Design review of an antibody Fv against a Streptosporangiaceae sigma factor

Target, a Streptosporangiaceae sigma factor or possibly one domain of it: MSGVEHDFGAFVAARATSLLRVAYLACGDETEAEDLLQTALERTYRKWDRVDHDNPEPYVRRVIVNAAISRARRRAVLSIVPMHSPPERPARGGGPG

Starting Fv, numbered sequentially along each chain: VH: QVQLQQSGAEVMKPGASVKISCKGTGYKFNVYNIEWVKQRPGHGLERIGEIVPLYSGANYNEKFRGKATFTADKSSKTAYMQLSSLTSEDSAVYYCARPRIDEFAGFYWGQGTSVTVSS VL: DVLMTQTPLSLPVSLGDQASISCRSSQSIVDDPIDNLFEWYLQKPGQSPKLLIYKVSNRESGVPDRFSGSGSGTDFTLKISRVEAEDLGVYYCFQWTGSTFTFGGGTKLEIK

Modelled complex:
């Protein structure tokens, strides 16, 4: 694995449009999707040495989807709206709601 | 509303360089790709490559590697494409475009920048 | 990259005719809700390309119902049931695999 050149910027340019669309599907709002993607990319950048550079996208998609689920679950708890069912189990459980 | 405004037409000599600008307004500039597309008469539409401003990441169609260079200025919300070592084959209309998120289809297009390379 | 081959290159018609344009991709295009895989564009002189059909068969807002798209795998078709003067121009098929996109070579729809 030494000598494998990684270029986080090239990855982001290649996948940003698809990842932004994943975020939009997860939350239904373009402004929220923009924020979800930016946050997920910041987290991925910080952990870039631990991410599979040959296939980083599944990691980023998981971060986006889990963040979207956590935001939706937190909104449902705070709103006391019975029509929102609990989201599927997130990969990293959300903080206290 | 999303808008992409390109710089004006350029008339250039062979061997020179030209820099085309694309200013994006009405959206969060840093997280969207700007795609660059070349159109010569009779040659259709060719993808040159893309840049995402957030990390200044760029990918190039191999045909244009060494010909085109992308940059972006986040504070002015402007992407740039520089074409180097101009030849008559670089005479074309150049578009910038931002992918749409809604419907997961299509682009917001700039108006195009005509580059003419003449001796 | 995915090669997109359009036929015919030129399609002369009379107004009111049916028109049919074919596009073949060098690789199978799999429909996906995230990666928009296959589209049709119309470009008129001096204008940027305008989206007509996305995800093979869905009409973009404002596109008349005389336009229809179909196909799967490697073979795709755009049909215009009754050509009007505003339909003239160059048609492009288009694919995007999520990291790169390609246009077909174009089909010029023109009056006989």
């Amino acid at each position: 694995m030494s000598g494998v050149e990684h270029d986080f910027g090239a990855f982001v340019a290649a996948r940003a449009t698809s990842l932004l669309r994943v975020a939009y599907l997860a939350c239904g709002d373009e402004t929220e999707a923009e924020d979800l993607l930016q946050t997920a990319l910041e987290r991925t950048y910080r952990k870039w040495d631990r991410v599979d550079h040959d296939n980083p996208e599944p990691y980023v998609r998981r971060v986006i989807v889990n963040a979207a689920i956590s935001r939706a679950r937190r909104r449902a708890v705070l709103s006391i709206v019975p029509m929102h069912s609990p989201p599927e189990r997130p990969a990293r459980g959300g903080g206290p709601g | 509303q999303v808008q992409l405004q390109q710089s004006g037409a350029e008339v250039m000599k062979p061997g020179a360089s030209v820099k085309i600008s694309c200013k994006g307004t009405g959206y969060k500039f840093n997280v969207y790709n700007i795609e660059w597309v070349k159109q010569r008469p009779g040659h259709g539409l060719e993808r040159i490559g893309e840049i995402v401003p957030l990390y200044s990441g760029a990918n190039y169609n191999e045909k244009f590697r060494g010909k085109a260079t992308f940059t972006a200025d986040k504070s002015s919300k402007t992407a740039y494409m520089q074409l180097s070592s101009l030849t008559s084959e670089d005479s074309a209309v150049y578009y910038c475009a931002r992918p749409r998120i809604d419907e997961f289809a299509g682009f917001y297009w700039g108006q195009g920048t005509s580059v003419t390379v003449s001796s | 990259d995915v090669l997109m081959t359009q036929t015919p290159l030129s399609l002369p018609v009379s107004l009111g005719d049916q028109a049919s344009i074919s596009c073949r991709s060098s690789q199978s295009i799999v429909d996906d809700p995230i990666d928009n895989l296959f589209e049709w564009y119309l470009q008129k002189p001096g204008q940027s390309p305008k989206l007509l059909i996305y995800k093979v068969s869905n009409r973009e807002s404002g596109v008349p119902d005389r336009f229809s798209g179909s196909g799967s795998g490697t073979d795709f078709t755009l049909k215009i049931s009754r050509v009007e003067a505003e339909d003239l121009g160059v048609y492009y098929c288009f694919q995007w695999t999520g990291s790169t996109f390609t246009f077909g070579g174009g089909t010029k729809l023109e009056i006989k």

All structures and effects on binding described here were computed predictions, not measurements.

1. The first variant had phenylalanine in place of VH Tyr55, which lay against target Phe8, Val12 and Tyr45. It was predicted to bind better than the starting design and became the parent. The ring kept Phe8 and Tyr45 and traded Val12 for Leu41 and Glu42. Shedding the hydroxyl probably suited this largely nonpolar patch.

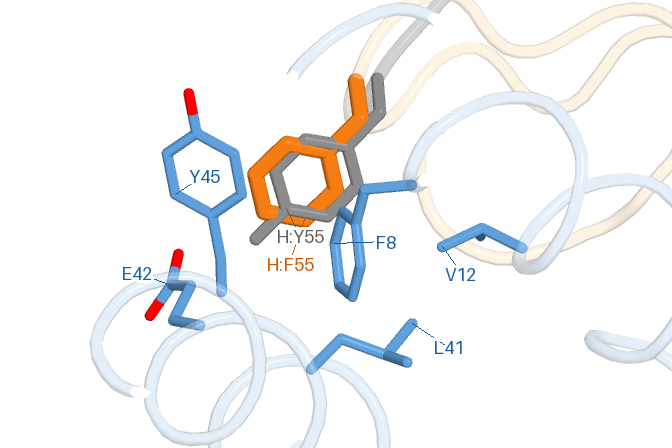
Phenylalanine (new, orange) in place of VH Tyr55 (old, gray), with target Phe8, Val12, Leu41, Glu42 and Tyr45 (blue). Only one of the repeated predictions is pictured each time, with dashes for its possible hydrogen bonds; the text goes by what most predictions agree on, which may be fewer bonds.

2. Histidine replaced VH Lys28, which rested on target Glu34, formed a salt bridge with Asp35 and hydrogen-bonded to Gln38. Predicted engagement fell sharply, and the parent stayed. No reliable pose emerged. Shorter and mostly uncharged, histidine was presumably a poor partner for this acidic stretch.

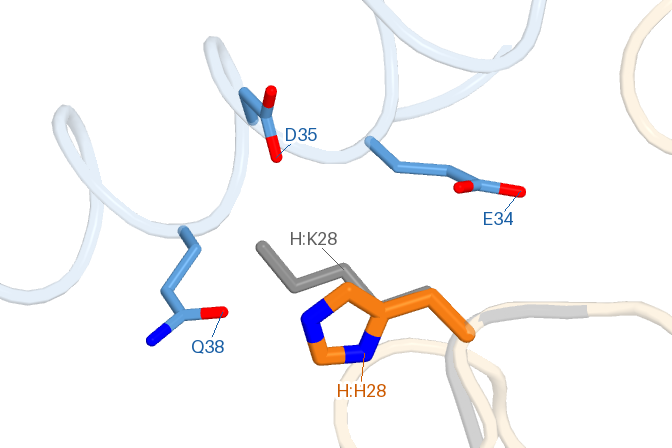
Histidine in place of VH Lys28, overlaid on the parent's pose near target Glu34, Asp35 and Gln38.

3. Glutamate replaced VH Asp102, which had no steady contact, and valine replaced VL Ile34, which touched target Ser18, Arg21 and Leu25. The pair was dropped as a much weaker predicted binder. VH Glu102 sat near the like charge of target Glu30. The valine traded Leu25 for Val22 and gained a backbone hydrogen bond to Arg21, while VH Arg100 lost its own. Charge repulsion may have contributed, but neither mutation was tested alone.

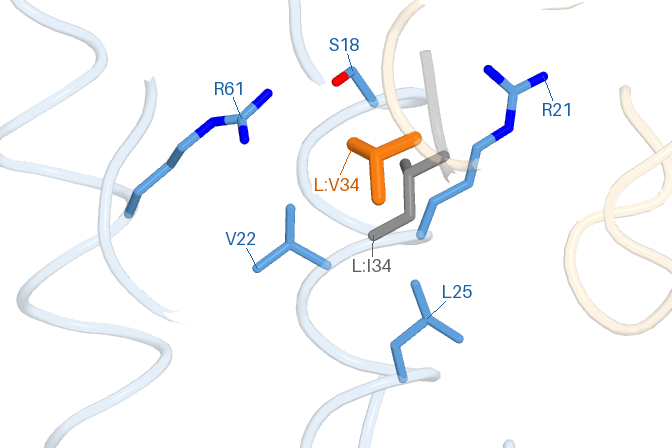
Valine in place of VL Ile34, with target Ser18, Arg21, Val22, Leu25 and Arg61.

4. Phenylalanine replaced VH Asn33, which hydrogen-bonded to target Thr17 and the backbone of Ala13. Against the parent, the prediction was far worse, and the mutation was discarded. The complex could not be modelled with confidence. A phenyl ring cannot make those bonds and was probably too bulky so close to the helix.

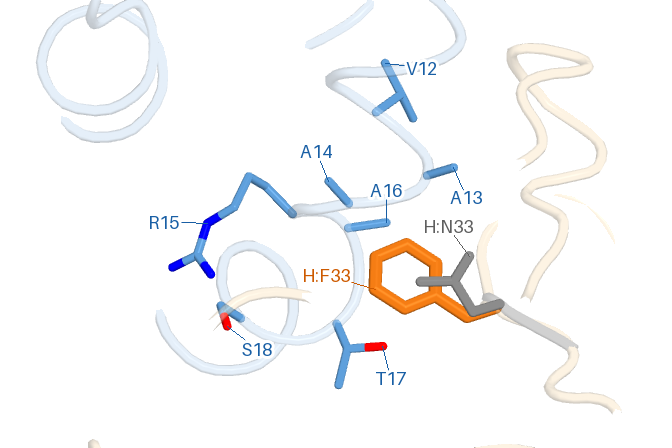
Phenylalanine in place of VH Asn33, overlaid on the parent's pose beside target Val12 through Ser18.

5. Proline replaced VH Ala105, which grazed target Arg21, and arginine replaced VH Tyr108, which made no lasting contact. Engagement was predicted to hold steady, so the parent remained. The proline still only brushed Arg21 and the arginine found no partner, though VH Phe104 lost contact with target Tyr24. Both positions seemed peripheral.

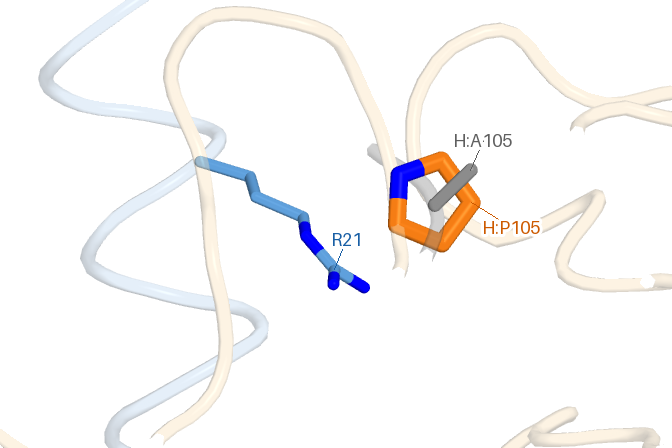
Proline in place of VH Ala105, with target Arg21.

6. Arginine replaced VH Phe55, which lay on target Phe8, Leu41, Glu42 and Tyr45, and proline replaced VL Thr97, which skimmed target Arg15. This variant was dropped, with far weaker predicted binding. It had no dependable pose. Either a charge on the nonpolar patch or a proline constraining the VL loop could have been responsible.

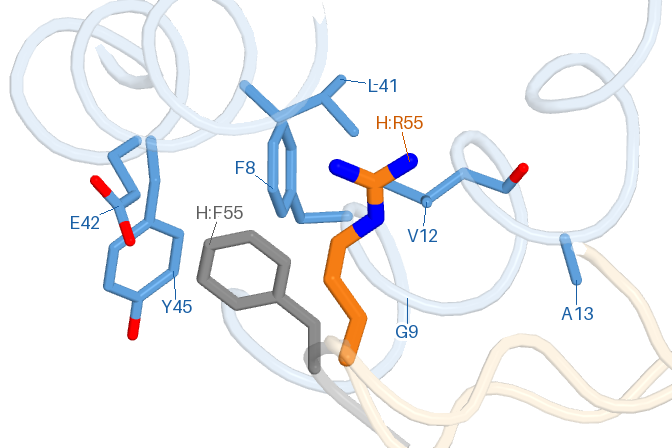
Arginine in place of VH Phe55, overlaid on the parent's pose near target Phe8, Leu41, Glu42 and Tyr45.

7. Phenylalanine replaced VH Tyr32, which packed against target Leu20 and Glu34 and hydrogen-bonded to Glu30 and Glu34. Predicted binding was far worse than the parent's, which was kept. No convincing pose was found. Only the hydroxyl had been removed, suggesting that its bonding to the acidic surface mattered.

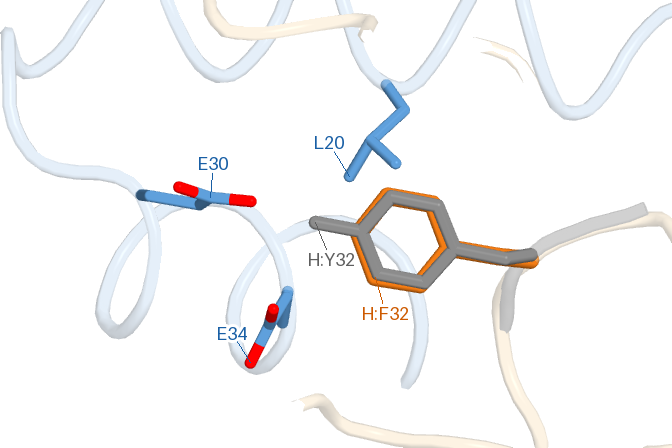
Phenylalanine in place of VH Tyr32, overlaid on the parent's pose near target Leu20, Glu30 and Glu34.

8. Asparagine replaced VH Arg100, which made a backbone hydrogen bond to target Arg21. Modelled engagement faded greatly, and the parent stood. The Fv could not be placed reliably. A backbone contact did not explain this; the long, positive side chain may have supported the loop's shape.

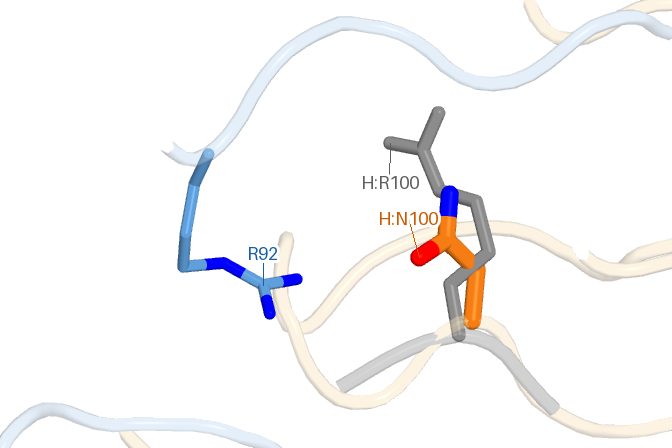
Asparagine in place of VH Arg100, overlaid on the parent's pose with target Arg92.

9. Tyrosine replaced VH Phe104, which leaned on target Arg21, Tyr24 and Leu25. It brought neither predicted gain nor loss and was not retained. The new ring had no steady contact with the target, suggesting that packing from this position was dispensable.

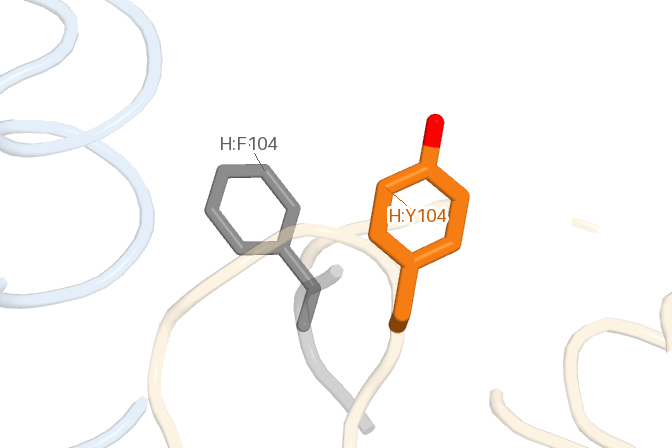
Tyrosine in place of VH Phe104, with no target residue near enough to draw.

10. Tryptophan replaced VH Asp102, which lacked a steady contact, and glutamate replaced VH Phe104, which lay on target Arg21, Tyr24 and Leu25. The prediction was about equal to the parent's, and neither was carried forward. The tryptophan covered target Leu20, Tyr24, Glu30 and Ala33, while the glutamate merely grazed Arg21. VH Tyr32 lost its hydrogen bond to target Glu30, and VH Arg100 its bond to Arg21. Gains and losses may have cancelled.

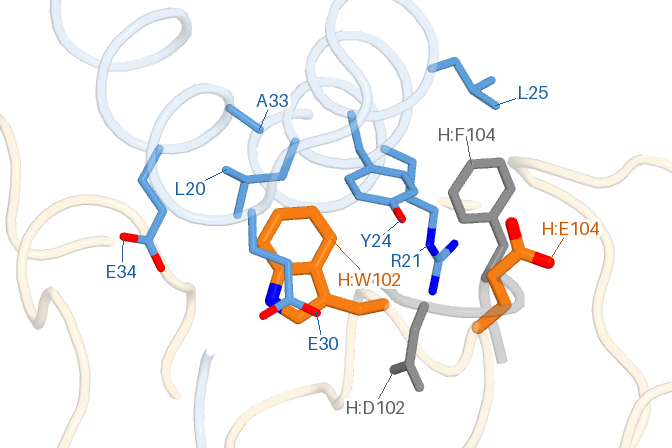
Tryptophan and glutamate in place of VH Asp102 and Phe104, with target Leu20, Arg21, Tyr24, Leu25, Glu30 and Ala33.

11. Alanine replaced VH Gly57, which brushed target Gly9 and Ala13, and valine replaced VL Ile29, which had no steady contact. Predicted engagement strengthened, and this variant became the parent. The alanine settled against target Gly9 and Val12, and VH Asn59 gained contact with Ala13 as VH Val52 lost it. The valine stayed clear of the target. The added methyl plausibly filled a small gap, although the two mutations were never separated.

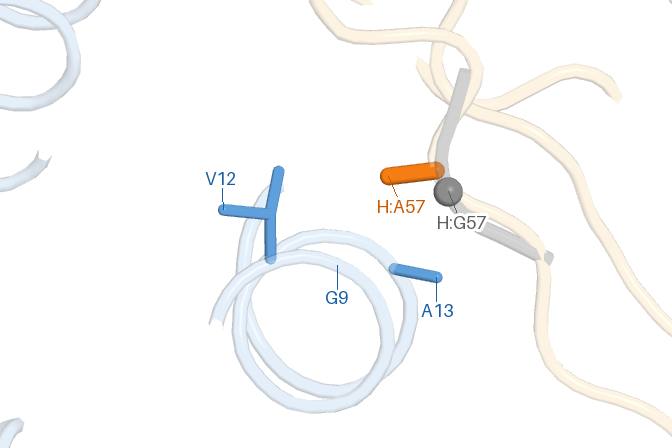
Alanine in place of VH Gly57, with target Gly9, Val12 and Ala13.

12. Tryptophan replaced VH Tyr32, the partner of target Leu20, Glu30 and Glu34, and glycine replaced VH Ile101, which touched target Leu20, Arg21, Tyr24 and Glu30. The variant was dropped for much weaker predicted binding. Its pose was unresolved. Losing the hydroxyl, enlarging the ring or stripping out the isoleucine's packing could each have hurt.

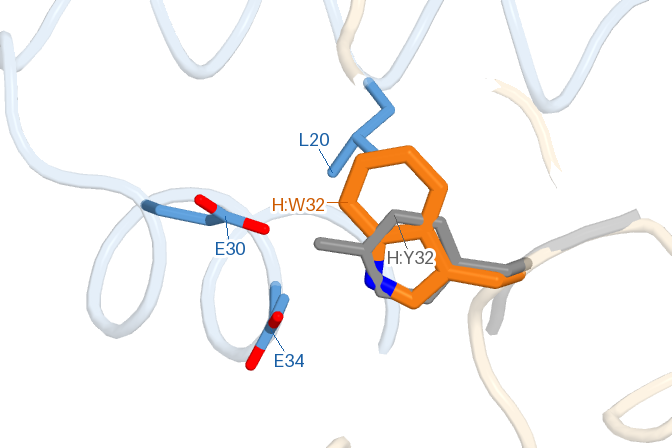
Tryptophan in place of VH Tyr32, overlaid on the parent's pose near target Leu20, Glu30 and Glu34.

13. Isoleucine replaced VH Asp102, which in this parent lay near the like charge of target Glu30. The variant was predicted to bind better and became the parent. The isoleucine took over contacts with target Tyr24 and Glu30 from VH Ile101, which picked up target Thr17. Swapping a repelling charge for nonpolar packing was the likely benefit, consistent with the earlier glutamate and tryptophan variants.

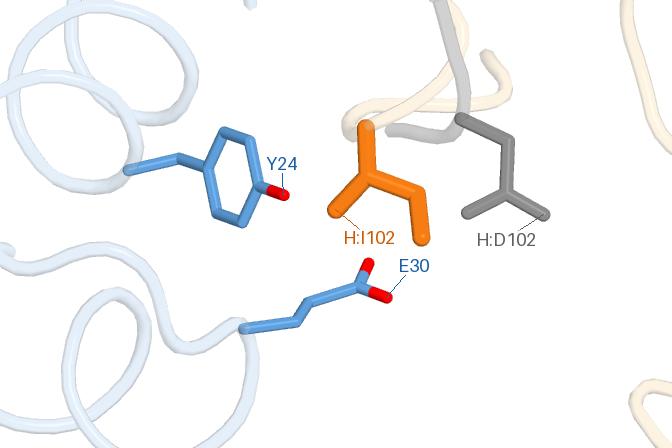
Isoleucine in place of VH Asp102, with target Tyr24 and Glu30.

14. Threonine replaced VL Ser99, which lightly touched target Ala14 and Arg15. Modelled engagement remained level, and the parent was unchanged. The threonine packed against Ala14, but VH Asn59 lost target Ala13. The extra methyl apparently added little.

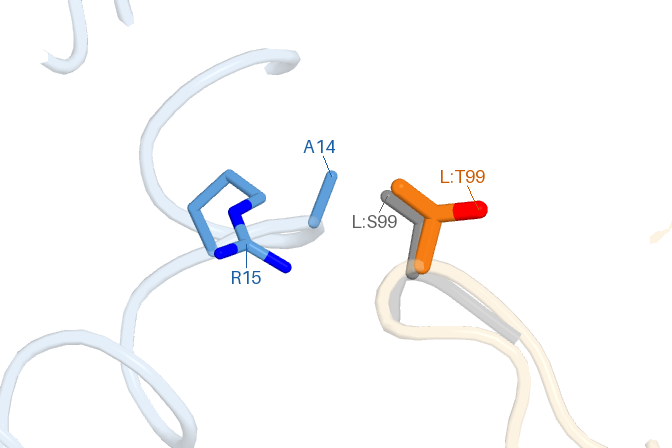
Threonine in place of VL Ser99, with target Ala14 and Arg15.

15. Lysine replaced VH Arg100, with its backbone hydrogen bond to target Arg21, and threonine again replaced VL Ser99, beside target Ala14 and Arg15. With no predicted gain or loss, the parent stayed. The backbone bond survived and the threonine met Ala14, though VH Asn59 and VL Trp96 lost target Ala13 and Thr17, respectively. Since threonine alone had been neutral, lysine appeared tolerated, perhaps because it is long and positive, unlike asparagine.

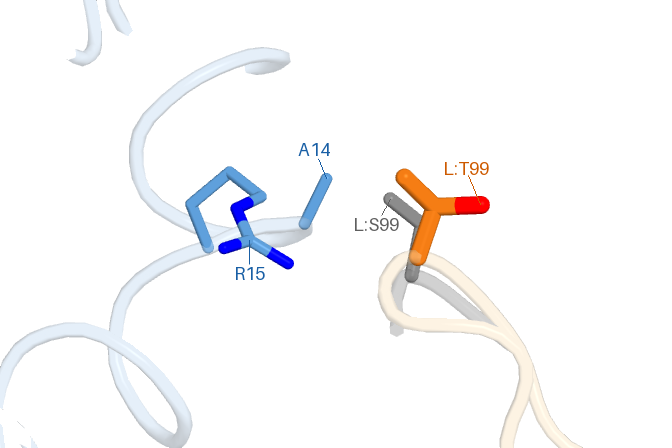
Threonine in place of VL Ser99 in the double variant, with target Ala14 and Arg15.

16. Phenylalanine was tried in place of VH Tyr32 on the current parent, where the tyrosine still touched target Leu20 and hydrogen-bonded to Glu30 and Glu34. The prediction was worse, though less severely than before, and the tyrosine stayed. The ring still packed against Leu20 and Glu34, but the hydrogen bonds were gone, and VH Glu50 and Asn59 lost target Ala13. This again pointed to the hydroxyl.

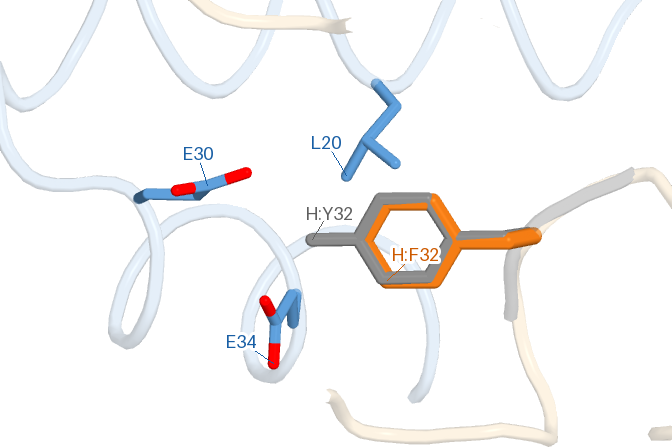
Phenylalanine in place of VH Tyr32, with target Leu20, Glu30 and Glu34.

17. Isoleucine replaced VH Ala58, which skimmed target Gly9, Ala10 and Ala13. Engagement was expected to stay about the same, and the mutation was not kept. The larger side chain touched those residues just as lightly, and VH Asn59 lost Ala13. Bulk seemed to have little to grip here.

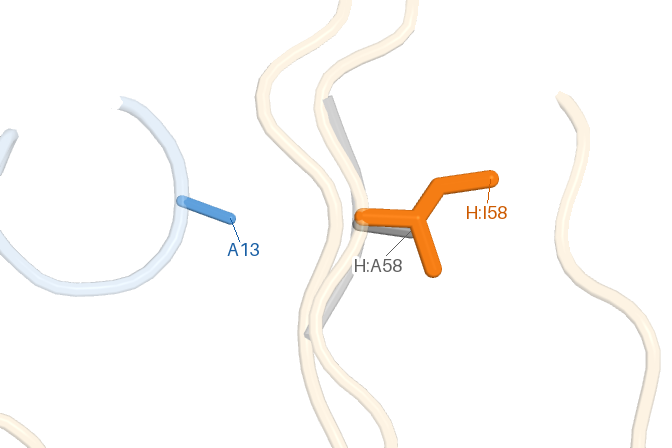
Isoleucine in place of VH Ala58, with target Ala13.

The best design was variant 13, carrying VH Phe55, Ala57 and Ile102 and VL Val29. It had a confidently modelled interface and was predicted to bind far better than the starting Fv.

Final Fv: VH: QVQLQQSGAEVMKPGASVKISCKGTGYKFNVYNIEWVKQRPGHGLERIGEIVPLFSAANYNEKFRGKATFTADKSSKTAYMQLSSLTSEDSAVYYCARPRIIEFAGFYWGQGTSVTVSS VL: DVLMTQTPLSLPVSLGDQASISCRSSQSVVDDPIDNLFEWYLQKPGQSPKLLIYKVSNRESGVPDRFSGSGSGTDFTLKISRVEAEDLGVYYCFQWTGSTFTFGGGTKLEIK

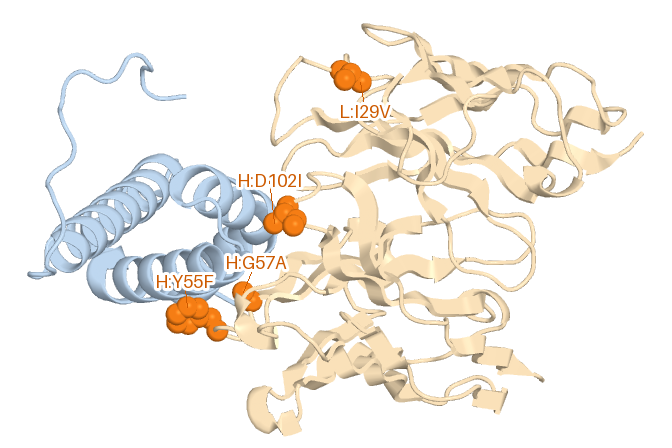
The final complex, with the target pale blue, the Fv pale orange and the mutated side chains as orange spheres.

The predictions favored a binder that matched the polar and nonpolar patches of this helical surface separately. The acidic region around target Glu30, Glu34 and Asp35 called for lysine at VH 28 and the tyrosine hydroxyl at VH 32, while VH Arg98, never varied, paired with Glu30. The small, polar VH Asn33 suited target Ala13 and Thr17, and VH 100 appeared to need a long, positive side chain.

For packing, they favored phenylalanine at VH 55 against target Phe8, Leu41 and Tyr45, isoleucine at VH 102 against Tyr24 and, less certainly, alanine at VH 57 against Gly9 and Val12. VH Ile101 and VL Ile34 flanked target Arg21, but neither was tested alone.

The predictions argued against an acid at VH 102, a bulky ring at VH 33, histidine at VH 28, asparagine at VH 100 and removal of the VH Tyr32 hydroxyl. The substitutions tried at VH 58, 104, 105 and 108 and VL 99 offered no predicted gain.